Side-chain replacements in a minibinder against a phage gp6-like connector protein

The target is the phage gp6-like head-tail connector protein from Sphingomonas.

Target sequence: MAEIVSLATAREWLKVDDEISDSLLQSLISTAVQFVADYMERPLTGERGWPDGQLPPPVVHGIRVALIDLFNNPEDPFSNLTALTALVGPYSRPSVG

Starting binder sequence: SRPFEELRQAVIRVFKREFPGDPEYVERVKRAVLNPDVYLPQIELIVWRAAKGMSLSGKLELARHFSKLLTEKEVKDVLRLN

Modelled complex:
Amino acid sequence: MAEIVSLATAREWLKVDDEISDSLLQSLISTAVQFVADYMERPLTGERGWPDGQLPPPVVHGIRVALIDLFNNPEDPFSNLTALTALVGPYSRPSVG
Amino acid sequence: SRPFEELRQAVIRVFKREFPGDPEYVERVKRAVLNPDVYLPQIELIVWRAAKGMSLSGKLELARHFSKLLTEKEVKDVLRLN
Repeated sequence: MAEIVSLATAREWLKVDDEISDSLLQSLISTAVQFVADYMERPLTGERGWPDGQLPPPVVHGIRVALIDLFNNPEDPFSNLTALTALVGPYSRPSVG
Repeated sequence: SRPFEELRQAVIRVFKREFPGDPEYVERVKRAVLNPDVYLPQIELIVWRAAKGMSLSGKLELARHFSKLLTEKEVKDVLRLN
């Protein structure tokens, strides 16, 4: 089953080599993916999401933005969602408020 | 959980002692760690980024608390004790 974001891809995005452990990095990836899924109010994978490995490129970039934000600002992550909204908004579950 | 709450308090105590010259940073860490939504990986990342600047004494105090929640390998990785 294809991973949404591999460890190798995450290391490239964060510009880290072997500084951070696989275990911690995988936890950060999982957090970023779950945050984006929750923000979009829809599952990203599985029967009700996109097929494995086939997220729209803007959604993939949203995960990248979220991961970079968490990694660089772990004391106050996700405090500015302007870029994320612009990237994933068209693919998110509409809010009827 | 009691071990997780003890870890949160230990991080605040250790960061105050280890980074007295950067009180704004310490306050941001304290606010993050006391946030009821904080996750263990978030605390691990905060500590991992700060570990390069910590004394061995601070690292070992945090290791004692992390050991109740993480494997030995994970504790060493977070605290850069390899």

All structures here are predicted, and every outcome is computed from them rather than measured.

1. The starting design is the first template, and it receives Ala32Leu/Leu45Ala/Arg49Gly. In binder helix 2, Ala32 touches target Glu75. In helix 3, Leu45 nestles among target Leu28, Leu70, Phe71 and Pro74, while Arg49 hydrogen-bonds to the Phe71 backbone and touches Asn72 and Pro74. The variant ranks far lower and is dropped. It has no reliable predicted placement; lost hydrophobic packing is a plausible cause, but the three effects cannot be separated.

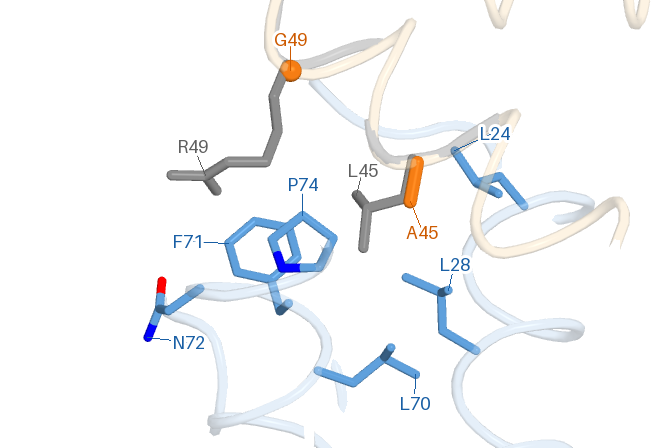
Leu45Ala/Arg49Gly is overlaid on the template's pose, with old side chains gray, new ones orange, and target Leu28, Leu70, Phe71 and Pro74 blue. The close-ups each come from a single predicted structure, whose polar contacts are dashed; the text follows the consensus of the predictions, so the two can differ.

2. Tyr25His changes a helix 2 residue that only grazes target Glu75. This is computed to be strongly unfavorable, and the template stands. The binder can no longer be placed with confidence, which so slight a contact does not explain.

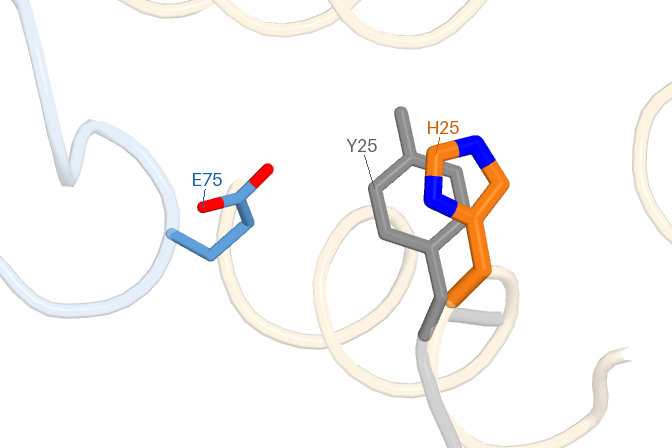
Tyr25His is overlaid on the template's pose beside target Glu75.

3. Trp48Ile replaces a helix 3 residue that covers target Glu19, Ile20, Leu24 and Phe71 and hydrogen-bonds to the Glu19 backbone. The design ranks much lower, so tryptophan stays. Isoleucine merely brushes Leu24, and binder helix 5 loses contacts with target Ser21 and Ser23, although binder Tyr39 gains a hydrogen bond to target Thr31. This patch probably needs the broad indole ring.

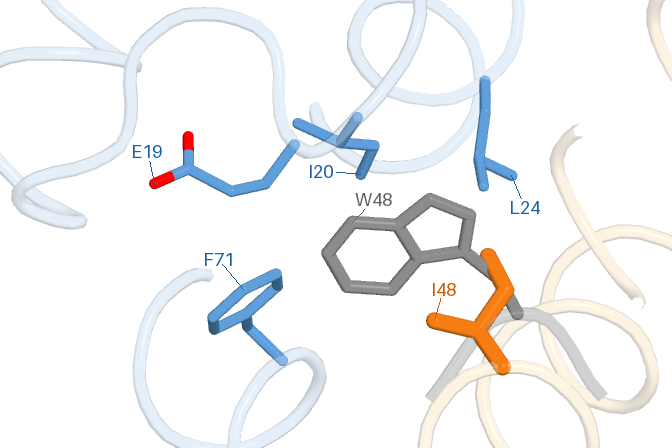
Trp48Ile is shown with target Glu19, Ile20, Leu24 and Phe71.

4. Tyr25Pro/Ala32Gln/Lys52Arg alters two neighbors of target Glu75 and a helix 3 lysine that forms a salt bridge with target Glu19. Computed to be highly unfavorable, the set is discarded. No dependable pose emerges. Proline may disrupt helix 2, though the other replacements could contribute.

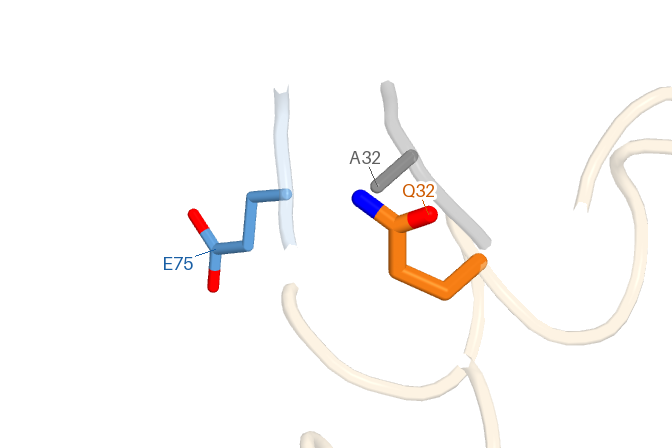
Ala32Gln is shown beside target Glu75.

5. Asp37Asn removes a negative charge from a binder loop residue with no consistent target contact. It ranks far higher and becomes the template. Asn37 has no steady partner either, but binder Gln42 now rests against target Leu70, Pro74 and Pro77. Meanwhile, binder Leu45 loses target Leu70, and binder Trp48 loses target Phe71 and its hydrogen bond to Glu19. The benefit seems indirect, perhaps from a changed loop shape or less repulsion from an acidic target surface.

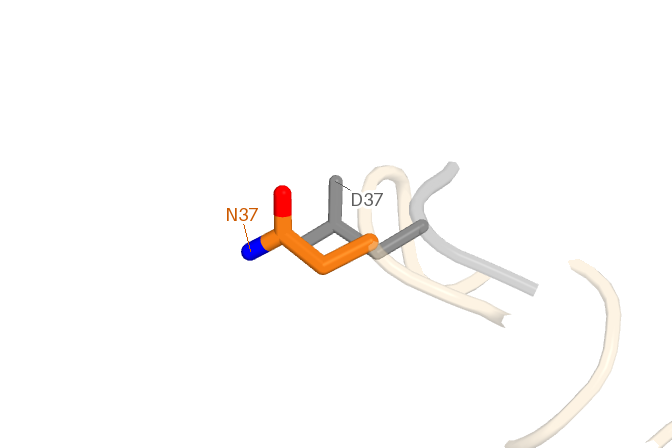
Asp37Asn is shown with no target residue near enough to draw.

6. Pro36Gly/Glu74Gln/Arg80Gly involves a loop proline without steady contacts, a helix 5 glutamate skimming target Ser23, and a loop arginine paired with target Glu19. The ranking is essentially unchanged, and none is kept. Gln74 still skims Ser23, neither glycine engages the target, and the salt bridges from binder Arg80 and Lys52 to Glu19 both disappear. Those charge pairs therefore look dispensable.

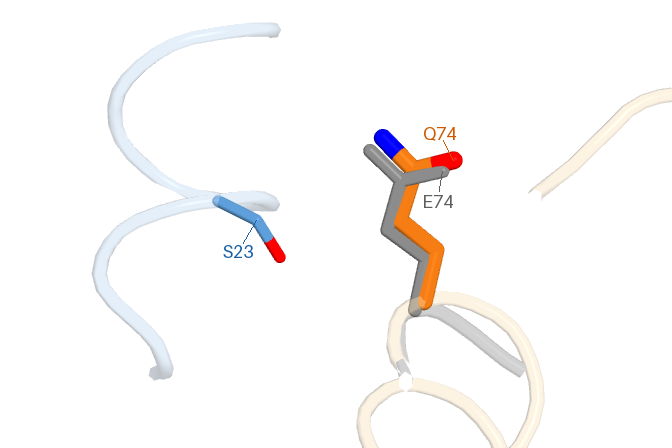
Glu74Gln is shown near target Ser23.

7. Leu45Val shortens the side chain lying against target Leu28, Phe71 and Pro74. The variant ranks about level with the template, which keeps leucine. Valine retains Leu28 and Pro74, binder Trp48 and Arg49 pick up contact with Phe71, and Arg49 also hydrogen-bonds to target Asn72. These neighbors may compensate for the smaller hydrophobic group.

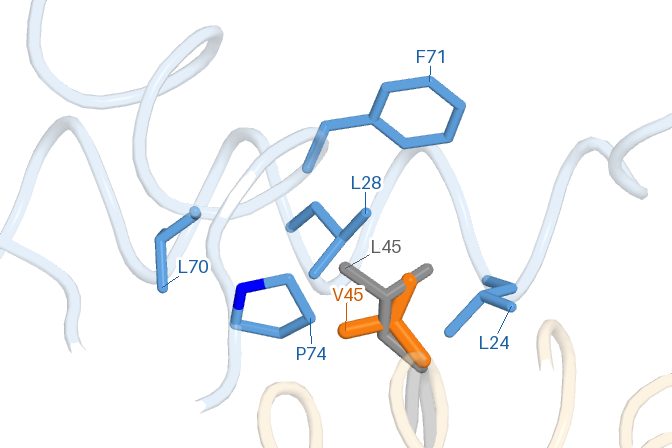
Leu45Val is shown among target Leu24, Leu28, Leu70, Phe71 and Pro74.

8. Ala32His puts a ring where a methyl group meets target Glu75. The replacement is computed to be very unfavorable and is set aside. With the binder's placement now uncertain, crowding between helix 2 and the target loop is a reasonable guess.

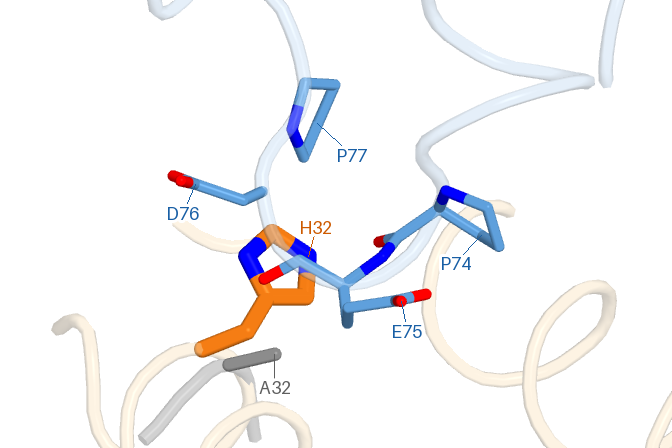
Ala32His is shown with target Pro74, Glu75, Asp76 and Pro77.

9. Arg28Lys exchanges positive side chains at a helix 2 position touching target Glu75. The effect is computed to be neutral, and arginine remains. Lysine makes the same contact, suggesting that either long, basic residue suits this acidic neighbor.

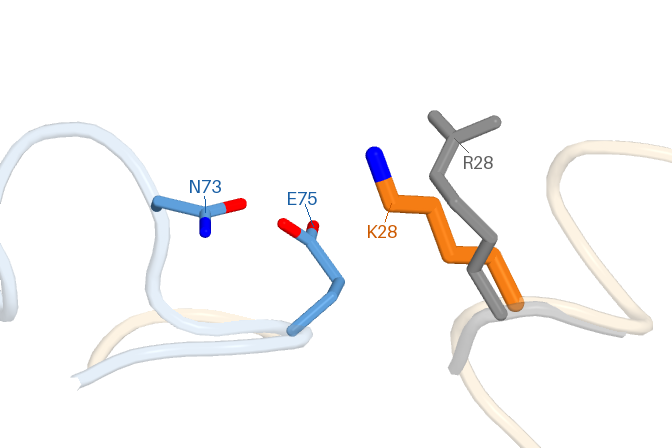
Arg28Lys is shown with target Asn73 and Glu75.

10. Gln42Trp enlarges a helix 3 residue that fits against target Leu70, Pro74 and Pro77 and hydrogen-bonds to the Pro74 backbone. It ranks far lower and is rejected. Tryptophan keeps the hydrogen bond and Pro77 but loses the other packing, and binder Tyr39 leaves target Thr31. The bulky ring probably shifts the binder, at a cost that new contacts, including a salt bridge from binder Arg28 to target Glu75, do not repay.

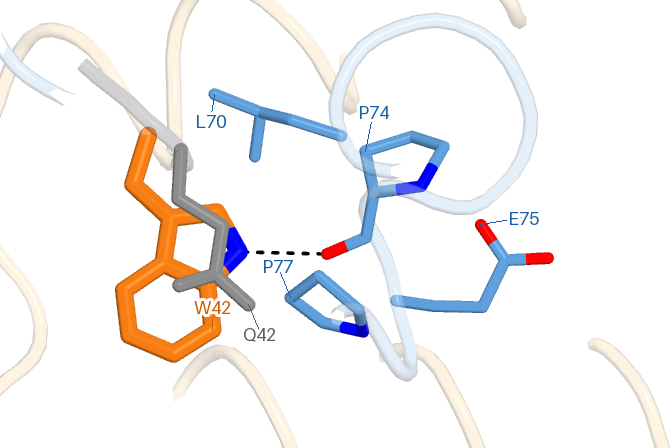
Gln42Trp is shown with target Leu70, Pro74, Glu75 and Pro77.

11. Glu74Ala trims the helix 5 residue that lightly touches target Ser23. The ranking hardly moves, so the template is retained. Alanine makes the same glancing contact, consistent with the tolerance seen in round 6.

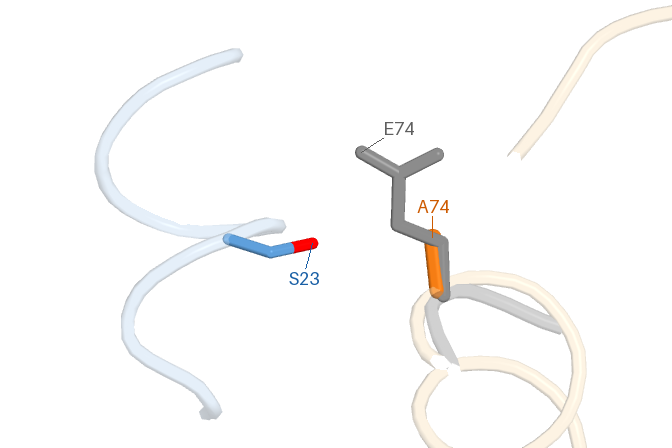
Glu74Ala is shown near target Ser23.

12. Arg28Gly/Leu45Val/Arg49Met changes the residues that respectively touch target Glu75, fill the patch around target Leu28, and hydrogen-bond to the target's Phe71 backbone. Together they rank much lower and are not adopted. The prediction offers no trustworthy pose. Since Leu45Val alone is tolerated, suspicion falls on losing one or both arginines, possibly because Arg49 helps make up for valine.

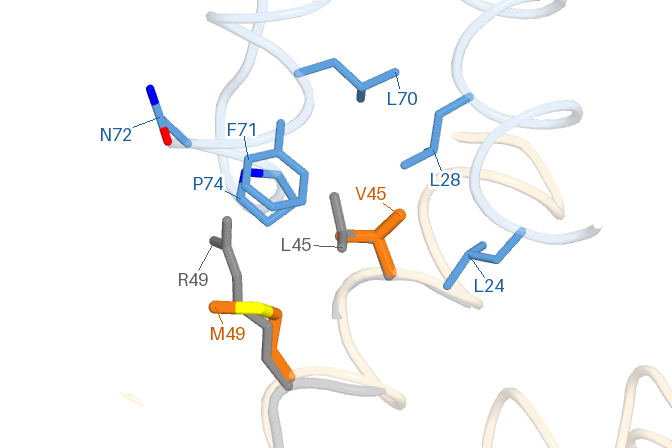
Leu45Val/Arg49Met is overlaid on the template's pose near target Leu28, Phe71, Asn72 and Pro74.

13. Glu44Val places a branched hydrophobic group where helix 3 leans on target Leu24. It is computed to be strongly unfavorable, and glutamate stays. No convincing complex is predicted. Valine's short reach or modest helix propensity may outweigh any benefit from meeting a leucine.

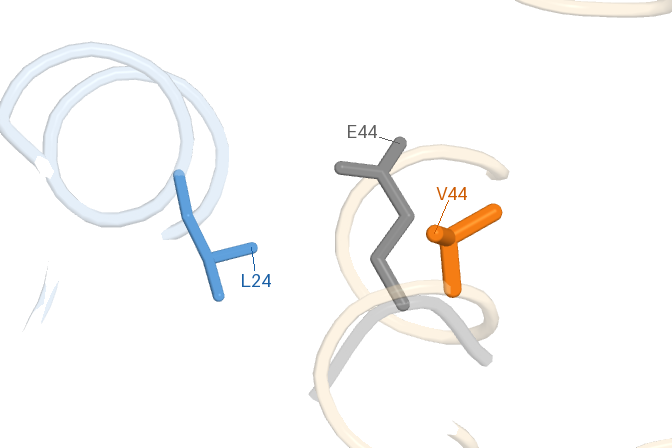
Glu44Val is overlaid on the template's pose beside target Leu24.

14. Ala32Gln, now on its own, lengthens the small side chain facing target Glu75. The design ranks far lower, leaving alanine in place. Glutamine still touches Glu75 and binder Arg49 gains target Pro74, but binder Gln42 loses its packing against target Pro74 and Pro77. As with histidine, extra bulk seems to spoil the fit to this loop.

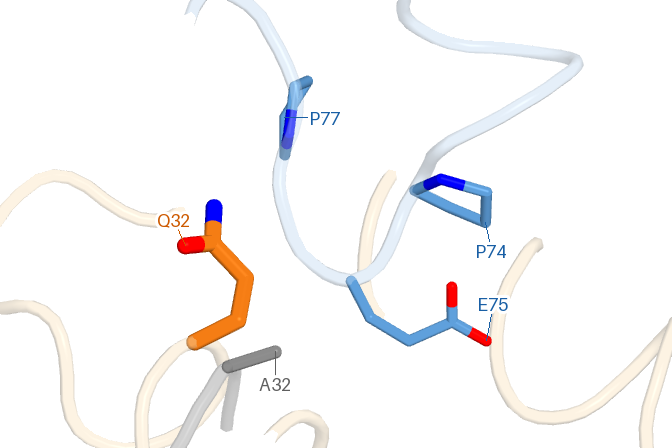
Ala32Gln is shown with target Pro74, Glu75 and Pro77.

15. Glu44Lys reverses the charge of the residue resting on target Leu24. It ranks about the same and is not carried forward. Lysine preserves that contact and adds a hydrogen bond to target Ser27. Read alongside valine, this suggests that a long, polar, helix-friendly side chain matters more than the sign of its charge.

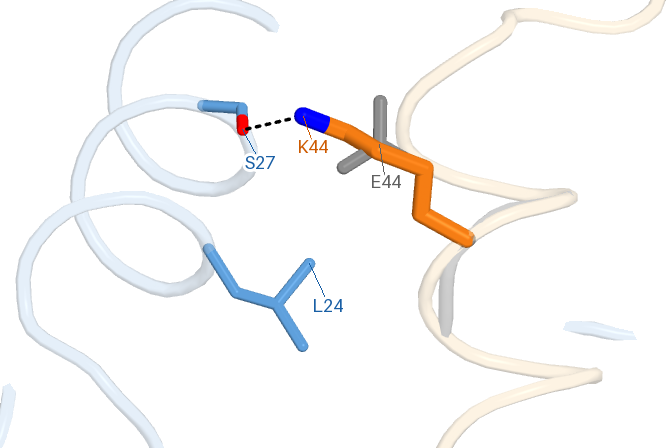
Glu44Lys is shown with target Leu24 and Ser27.

16. Leu45Gly removes the side chain that meets target Leu28, Phe71 and Pro74. The change is computed to be highly unfavorable, so leucine is kept. The binder has no well-defined placement. Glycine probably leaves the hydrophobic patch uncovered and loosens helix 3, whereas valine still supplies enough packing.

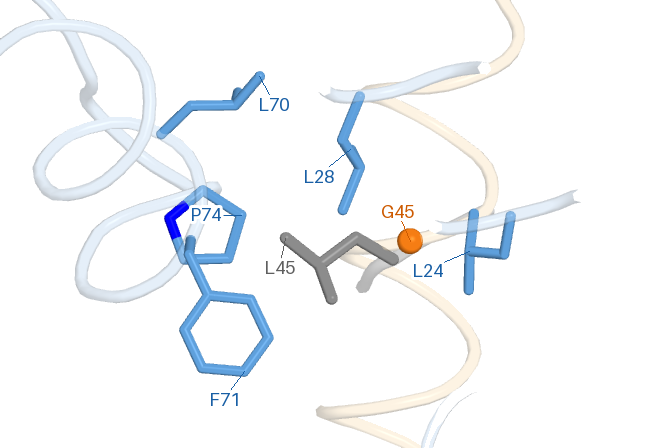
Leu45Gly is overlaid on the template's pose among target Leu24, Leu28, Leu70, Phe71 and Pro74.

17. Tyr25His/Val38Ala/Pro41Gly alters the tyrosine grazing target Glu75, a loop valine with no stable contact, and a helix 3 proline resting on target Ser27. The combination ranks higher and becomes the template. His25 touches and hydrogen-bonds to Glu75, Ala38 has no steady partner, and Gly41 only brushes target Ser27, Leu28 and Thr31. Binder Tyr39 now reaches target Gln34 and Phe35 and hydrogen-bonds to target Asp38. In exchange, binder Gln42 and Glu44 lose packing with target Pro74 and Leu24 respectively, and binder Lys52 loses its salt bridge. Smaller neighbors may let Tyr39 settle onto the target helix, but no single replacement can be credited. Tyr25His alone ranks far lower in round 2, so its effect may depend on context.

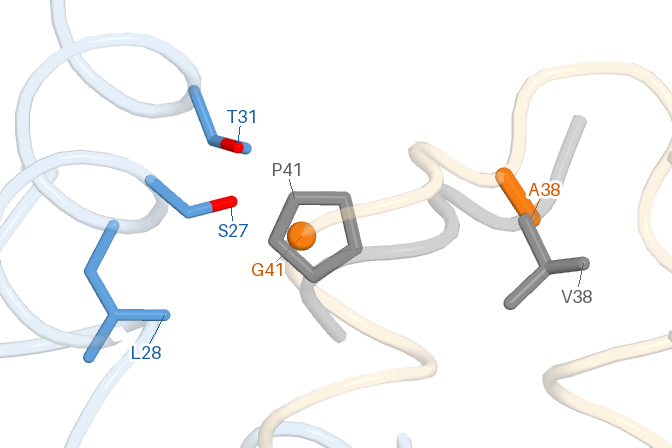
Val38Ala/Pro41Gly is shown with target Ser27, Leu28 and Thr31.

The best design overall carries Tyr25His/Asp37Asn/Val38Ala/Pro41Gly. It ranks far higher than the start, and its interface is predicted with confidence.

Final binder sequence: SRPFEELRQAVIRVFKREFPGDPEHVERVKRAVLNPNAYLGQIELIVWRAAKGMSLSGKLELARHFSKLLTEKEVKDVLRLN

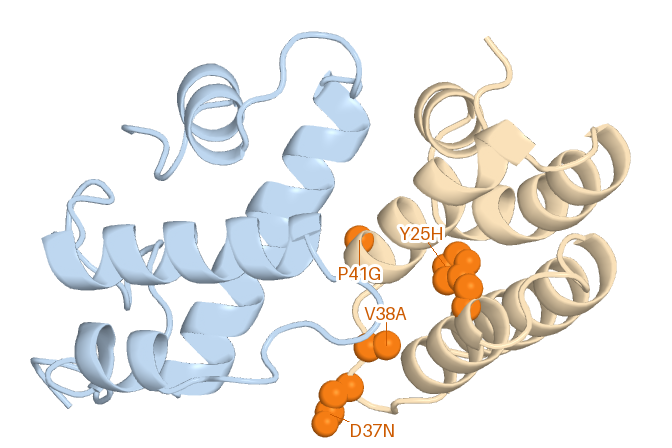
The final complex is shown with the target pale blue, the binder pale orange, and side chains that differ from the start as orange spheres.

The predictions favor an interface built on binder helix 3. It takes a hydrophobic residue at 45, leucine or valine, against target Leu28 and Pro74, a broad tryptophan at 48 over target Ile20 and Leu24, and glutamine at 42 beside target Leu70 and Pro77. Position 44 suits a long polar residue of either charge. Binder Arg49 hydrogen-bonds to the target's Phe71 backbone, although it is never tested alone.

Facing target Glu75, the favored binder has a small alanine at 32 and accepts arginine or lysine at 28. Its loop does better with asparagine than aspartate at 37. Binder His25, Ala38 and Gly41 are supported only as a group, with Tyr39 lying along the target helix from Thr31 to Asp38. Binder position 74 and the salt bridges to target Glu19 appear to matter little. The predictions argue against bulk at binder positions 32 and 42, valine at 44, glycine at 45, and trading the ring at 48 for isoleucine.